# Editing a minibinder against a nucleotidyltransferase domain protein

Target, a polymerase beta nucleotidyltransferase domain-containing protein from unclassified Desulfobacteraceae: MSFGPLKNQTKPLSGIEVLDLAVLKTCLTGTSEVTAAYLFGSAAKNESVVNDLDILVLLRPDIHNHDVYFDLTHKLNKALGVSEDRIDLLFFDIDEADPMVLYDAVKRGVLLKNSDPNKLADSIDALSRYFLENEPMIERARHLRRDRVEDFCAN

Starting minibinder, 79 residues: SSDDTPEELELKRELHRSFVAALERMRAAGERDHSADAALAYADRNEPELGDVMRRLRSLLGADAFEEQARRANRFLSR

Computed backbone of the complex, before any changes:
Amino acid sequence: MSFGPLKNQTKPLSGIEVLDLAVLKTCLTGTSEVTAAYLFGSAAKNESVVNDLDILVLLRPDIHNHDVYFDLTHKLNKALGVSEDRIDLLFFDIDEADPMVLYDAVKRGVLLKNSDPNKLADSIDALSRYFLENEPMIERARHLRRDRVEDFCAN
Amino acid sequence: SSDDTPEELELKRELHRSFVAALERMRAAGERDHSADAALAYADRNEPELGDVMRRLRSLLGADAFEEQARRANRFLSR
Repeated sequence: MSFGPLKNQTKPLSGIEVLDLAVLKTCLTGTSEVTAAYLFGSAAKNESVVNDLDILVLLRPDIHNHDVYFDLTHKLNKALGVSEDRIDLLFFDIDEADPMVLYDAVKRGVLLKNSDPNKLADSIDALSRYFLENEPMIERARHLRRDRVEDFCAN
Repeated sequence: SSDDTPEELELKRELHRSFVAALERMRAAGERDHSADAALAYADRNEPELGDVMRRLRSLLGADAFEEQARRANRFLSR
């Protein structure tokens, strides 16, 4: 088990044997549909068990999510050896995704790609406005998820 | 997977797209069973041509690949 996910290390993680951050970033750099990406979830948080590879992706406009999902998970399987059914892609869509998960990925995740900084900034600004409008609900959710309180000041 | 032929990959892509189409409609209709067999049954009842495609792809790819693409489609839709 290792602290600090995505170190270039040979020791396996539980459930996912080796996660090579450089290979992951290279795959994303080669995927032009993706303008930004974050690693999040257990692989991004020094957790002792990593069952899934969780990646938030932001796409160029007019790209079909399901085609990117299929092709990118296959590409990651070839490059990293992680089974496609253990790779979870979350698409940045405030109207469709759980805003709490988007917030966690952006706030506590590891930035993997950012080829359009203005677009990422606009997306983060939209998410921030959501949290300003819903701050009491978010604070209650944090208290219900006690395991996330310790990272409260990490960023 | 990494050892799929280009032909197998294309069949899997078509099956994945078919599962996404069926499961998305099932979720909107309030269906709670999202298994591969439930999706095929839903397609057979509501969009028989889709059901025919899915059944043919199961025959060509096998039961394990059929179940795998259902799991992948469900993961995609739960994001």

The binder's first and fourth helices face the target's His66, Tyr69, Phe70 and His74, whose rings lie among acids including Asp67, Asp71, Glu84, Asp85 and Asp88. All structures and binding effects here are computed, not measured.

Each mutant is compared with the parent, the best design so far. Residues are the binder's unless marked as the target's.

## Arg75→Met and Arg79→Tyr

On the fourth helix, Arg75 forms salt bridges with target Asp52 and Asp88, while terminal Arg79 rests on target Leu89. What do Arg75→Met and Arg79→Tyr do?

Prediction: The mutant is expected to be a weaker binder. Both replacements touch target Asp88, but the salt bridges vanish. Neutral side chains probably suit this acidic patch less well.

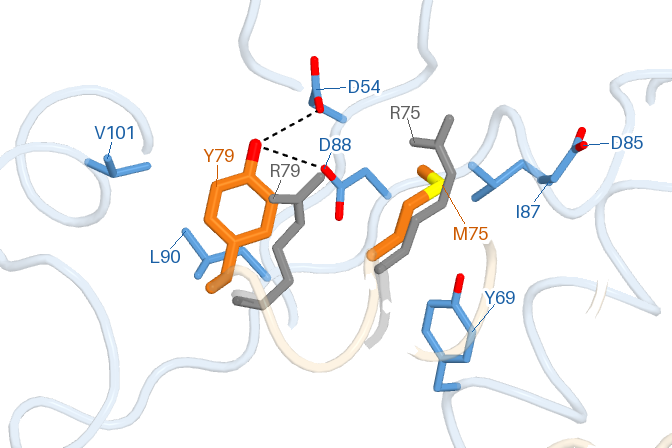
Arg75→Met and Arg79→Tyr (old side chains gray, new orange) with target Asp85, Asp88 and Leu90 (blue). Only one of the repeated predictions is pictured each time, with dashes for its possible hydrogen bonds; the text goes by what most predictions agree on, which may be fewer bonds.

## Arg13→Lys and Arg75→Phe

Arg13, on the first helix, lies against target Phe70 and pairs with target Asp71. What if Arg13→Lys accompanies Arg75→Phe at the acidic patch?

Prediction: Weaker binding is expected. Lys13 keeps its salt bridge, whereas Phe75 only grazes the target, making position 75 the likelier cause.

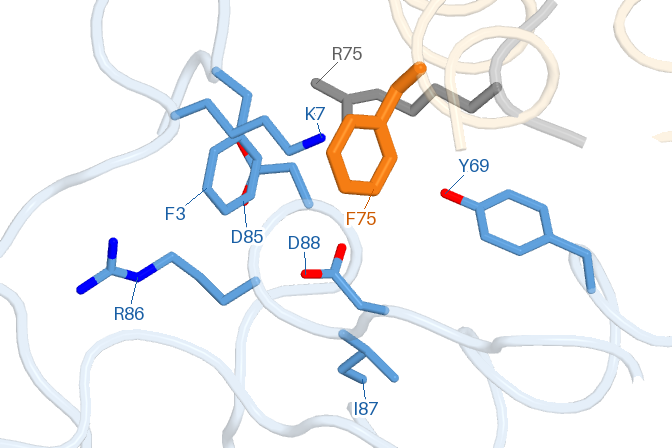
Arg75→Phe with target Tyr69, Asp85 and Asp88.

## Lys12→Arg

Lys12 leans on target Phe70 from the first helix. How does Lys12→Arg fare?

Prediction: This is expected to be an equally strong binder. Arg12 meets the same ring, suggesting that either long, positive side chain serves.

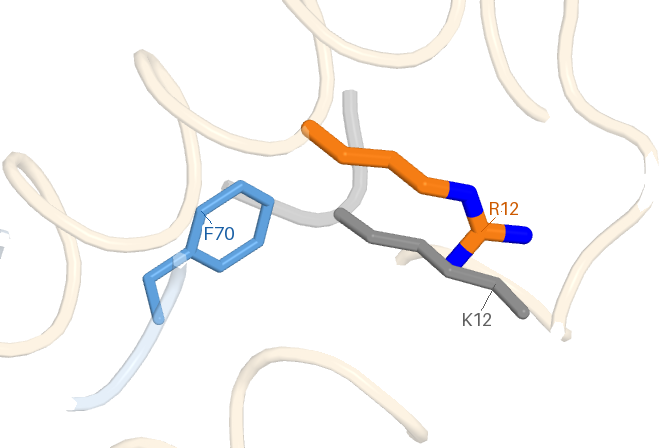
Lys12→Arg beside target Phe70.

## Arg13→His

What does Arg13→His do, given the arginine's contacts with target Phe70 and Asp71?

Prediction: Binding is expected to stay about the same. His13 still touches target Phe70, and a hydrogen bond to target Asp67 may offset the lost salt bridge.

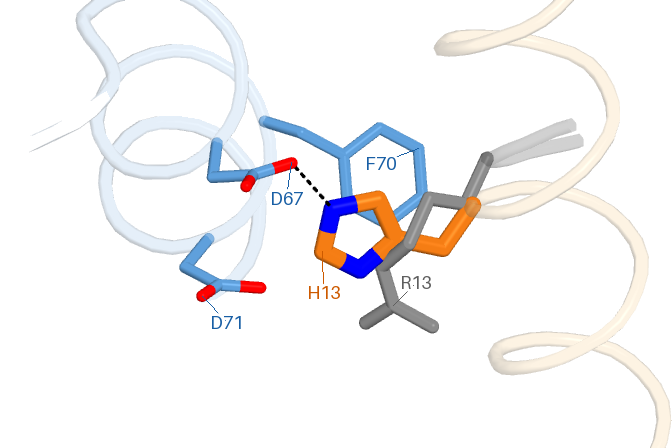
Arg13→His with target Asp67, Phe70 and Asp71.

## Ser1→Thr and Gln69→Tyr

Ser1 makes a backbone hydrogen bond with target Glu84, and Gln69, on the fourth helix, skims target Phe70. What follows from Ser1→Thr with Gln69→Tyr?

Prediction: A much weaker binder is expected. Thr1 loses the bond, and Tyr69 settles on target Phe70 while Arg72 stops lying against it. Tyrosine may displace that arginine, though neither edit is tested alone.

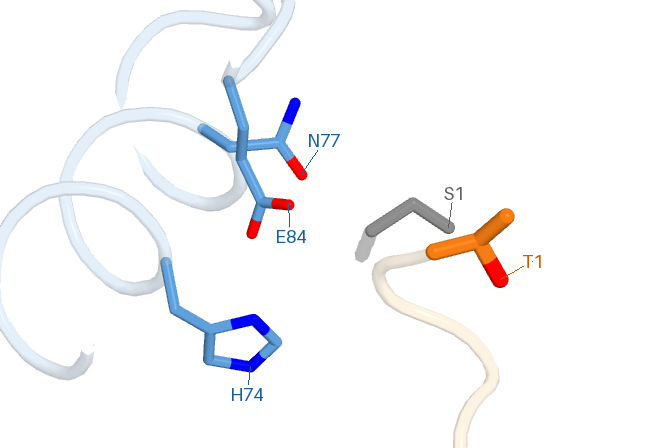
Ser1→Thr with target His74, Asn77 and Glu84.

## Leu9→Met

On the first helix, Leu9 sits against target Phe70 and His74. What comes of Leu9→Met?

Prediction: This mutant is expected to bind more weakly. Met9 reaches both rings, but Ser1 and Ser2 lose their backbone hydrogen bonds with the target. Flexible methionine may steady this end less well.

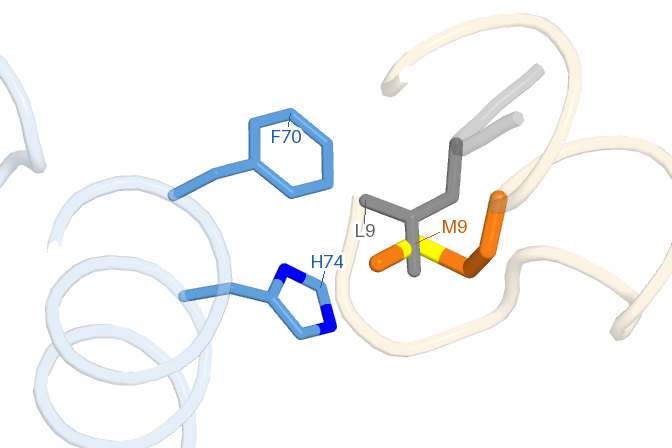
Leu9→Met with target Phe70 and His74.

## Leu9→Trp

And Leu9→Trp, against those same target rings?

Prediction: It too is expected to be a weaker binder. Trp9 additionally touches target Asp71, and Arg13 gains a salt bridge to target Asp67. These gains do not explain the result; leucine's shape may simply fit better.

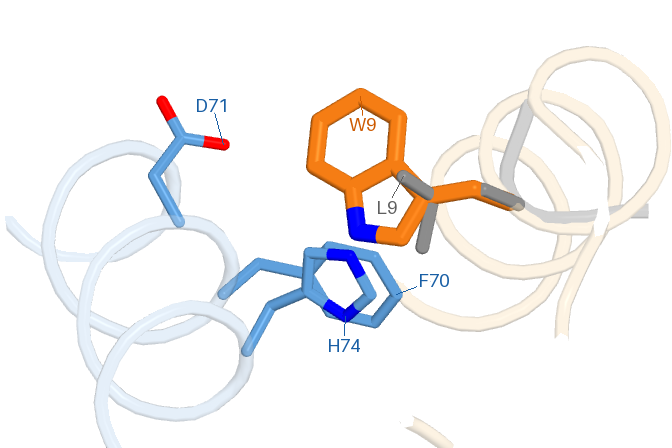
Leu9→Trp with target Phe70, Asp71 and His74.

## Gln69→Asn and Phe76→Met

Gln69 brushes target Phe70, while Phe76, on the same helix, nestles among target Asn65, His66, Tyr69 and Phe91. How do Gln69→Asn and Phe76→Met compare?

Prediction: A comparable binder is expected. Asn69 remains peripheral, and Met76 keeps target His66 and Tyr69, perhaps enough hydrophobic contact for this spot.

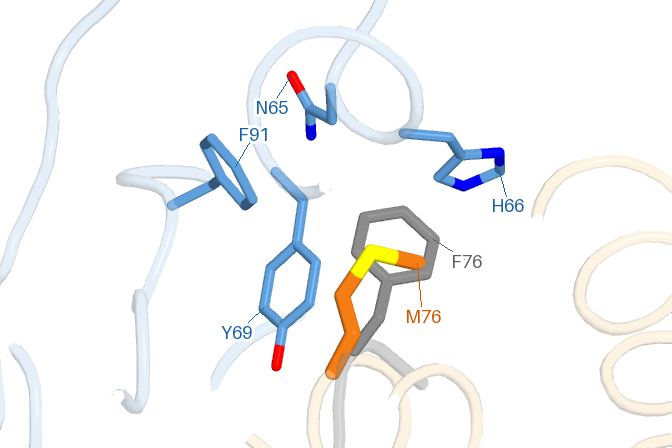
Phe76→Met with target Asn65, His66, Tyr69 and Phe91.

## His16→Val and Phe76→Tyr

His16, on the first helix, meets target Tyr69 and Phe70, sharing the tyrosine with Phe76. What happens with His16→Val and Phe76→Tyr?

Prediction: The pair is expected to weaken binding. Val16 retains only target Phe70. Tyr76 hydrogen-bonds to the backbone of target His66 but leaves target Phe91. Either lost ring contact could contribute.

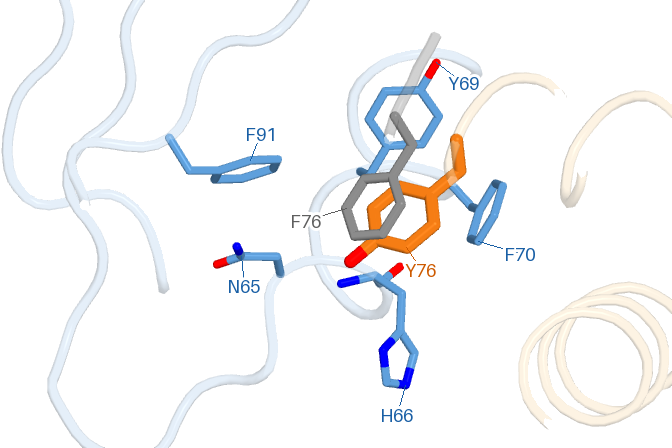
Phe76→Tyr with target His66, Tyr69 and Phe91.

## Arg13→Pro

What if Arg13→Pro replaces the side chain facing target Phe70 and Asp71?

Prediction: The mutant is expected to be a far weaker binder, and it cannot be placed reliably on the target. Since histidine is tolerated here, proline's tendency to break helices is the likely cause.

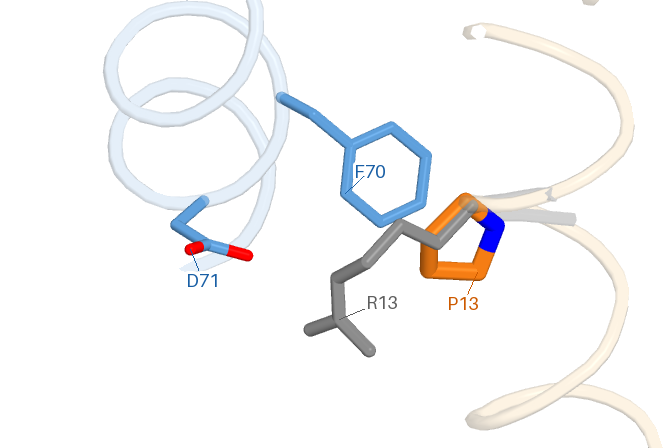
Arg13→Pro, overlaid on the parent's pose, with target Phe70 and Asp71.

## Arg13→Lys and Arg75→Tyr

Both arginines pair with target aspartates. Where do Arg13→Lys and Arg75→Tyr lead?

Prediction: The expected result is a weaker binder. Lys13 still pairs with target Asp71. Tyr75 offers target Asp88 a hydrogen bond, probably a poor substitute for a positive charge.

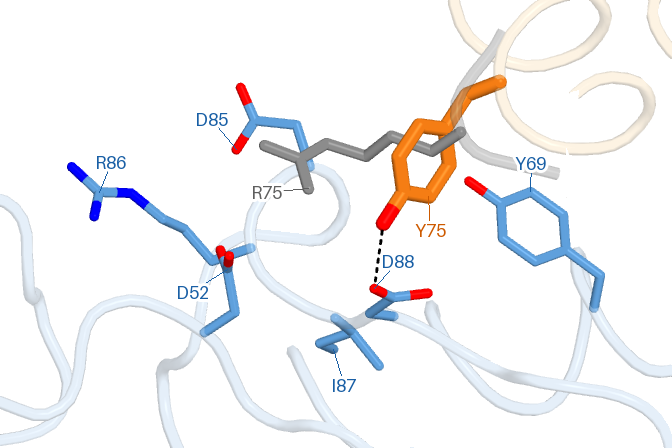
Arg75→Tyr with target Asp52, Asp85 and Asp88.

## Glu24→Arg and Ala63→Glu

The parent is still the starting design, where neither Glu24 (first helix) nor Ala63 (fourth) steadily touches the target. What do Glu24→Arg and Ala63→Glu do?

Prediction: This is expected to be a stronger binder, and it becomes the parent. Neither new residue holds a target contact. His16 gains a hydrogen bond to the backbone of target His66, but that also appears in mutants with no predicted gain, so the contacts leave this unexplained.

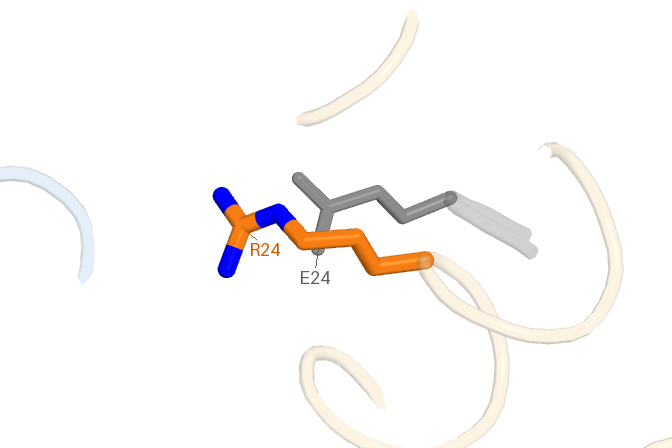
Glu24→Arg, with no target residue near enough to draw.

## Arg17→Tyr and Arg79→Gln

In this parent, first-helix Arg17 pairs with target Asp67, and Arg79 with target Asp88. How do Arg17→Tyr and Arg79→Gln fare?

Prediction: Binding is expected to weaken. Tyr17 and Gln79 hydrogen-bond to the target backbone at His66 and Leu89, respectively, which apparently cannot make up for the lost salt bridges.

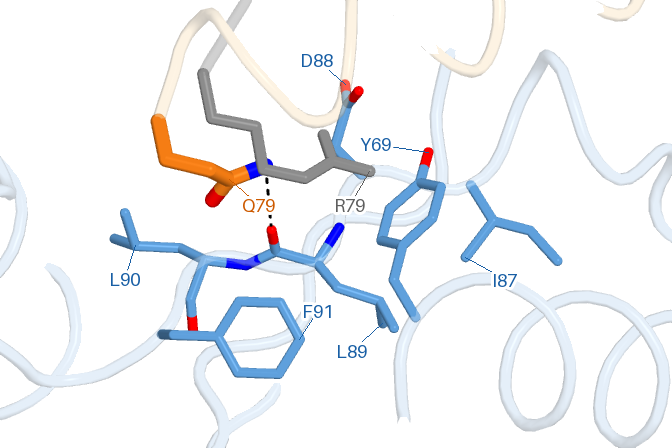
Arg79→Gln with target Asp88, Leu89 and Phe91.

## Gln69→Asn and Arg72→His

Gln69 scarcely reaches target Phe70. A turn along, Arg72 lies against target Phe70 and Glu84 and hydrogen-bonds to the target's Thr73 and Phe70 backbone. What about Gln69→Asn with Arg72→His?

Prediction: A far weaker binder is expected, with no dependable bound arrangement. Gln69→Asn is tolerated alongside Phe76→Met, so suspicion falls on His72, probably too short for arginine's bonds.

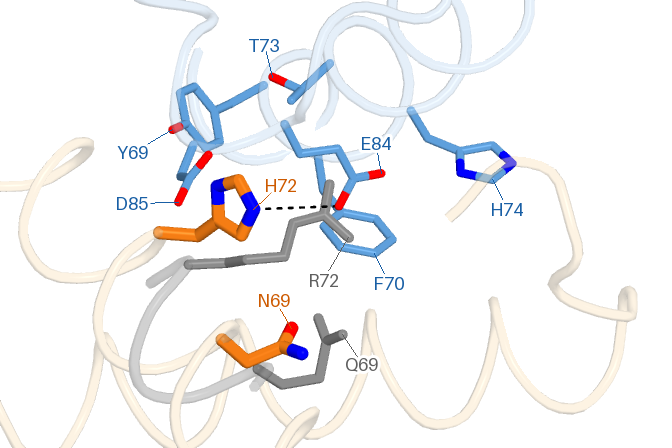
Gln69→Asn and Arg72→His with target Phe70, Thr73 and Glu84.

## Arg72→Val and Arg75→Lys

Arg72 bonds to target Phe70 and Thr73, while Arg75 engages target Asp52 and Asp85. What results from Arg72→Val with Arg75→Lys?

Prediction: Binding is expected to be much weaker. Lys75 keeps the salt bridge to target Asp52, while Val72 touches target Glu84 and Asp85 without hydrogen bonds. Losing Arg72 probably matters most, though Lys75 also lacks arginine's bond to the target backbone.

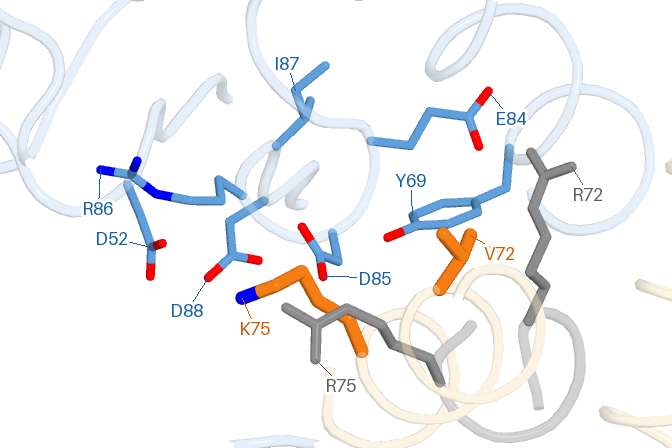
Arg72→Val and Arg75→Lys with target Asp52, Glu84 and Asp85.

## Ala70→Asn

Ala70, on the fourth helix, has no lasting target contact. What does Ala70→Asn do?

Prediction: The mutant is expected to be a weaker binder. Asn70 also stays clear of the target, and His16 loses its hydrogen bond. Asparagine favors helices less than alanine and may loosen the fold.

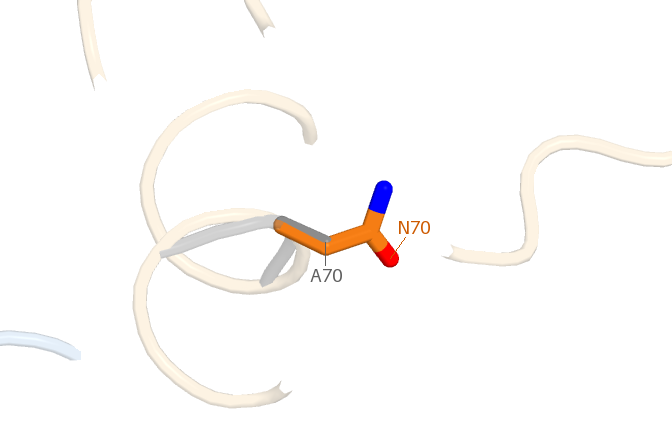
Ala70→Asn, with the parent overlaid on the new pose and no target residue nearby.

## His16→Phe

His16 touches target Tyr69 and Phe70 and hydrogen-bonds to the backbone of target His66. What comes of His16→Phe?

Prediction: A stronger binder is expected, and the edit is kept. Phe16 gives up the hydrogen bond but lies against all three target residues. A larger, less polar ring probably suits this aromatic cluster, consistent with valine's reduced reach.

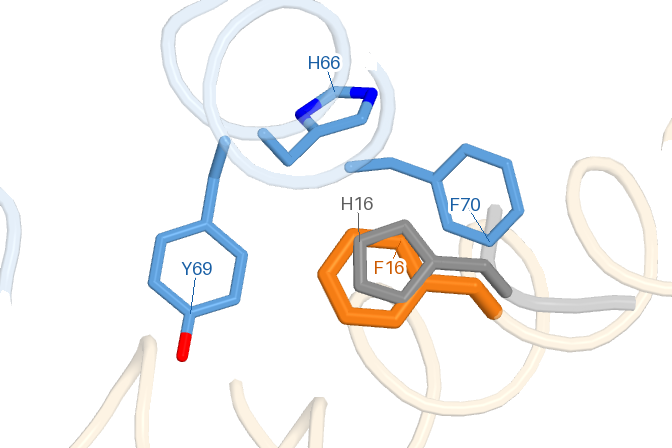
His16→Phe with target His66, Tyr69 and Phe70.

## What this target wants

The best design carries His16→Phe, Glu24→Arg and Ala63→Glu. Its interface is confidently modelled, and it is expected to be a much stronger binder than the start.

Final sequence: SSDDTPEELELKRELFRSFVAALRRMRAAGERDHSADAALAYADRNEPELGDVMRRLRSLLGEDAFEEQARRANRFLSR

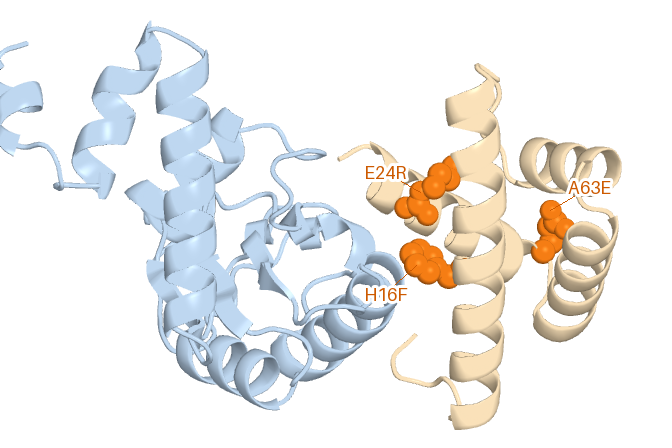
The final complex, with target pale blue, binder pale orange and changed side chains as orange spheres.

The predictions favor hydrophobic side chains against the target's rings: leucine at binder position 9, phenylalanine at 16, and phenylalanine or possibly methionine at 76. Around them, they favor positive charge facing the target's acids, apparently above all Arg72, supported by Arg75, Arg17 and Arg79, although that evidence comes from paired edits. Position 12 accepts lysine or arginine, and 13 arginine or histidine. Arg24 and Glu63 are favored together, without direct contact.

They disfavor proline or asparagine at the helical positions 13 and 70 respectively, methionine or tryptophan at 9, short side chains at 72, neutral ones at 75, and Thr1 combined with Tyr69.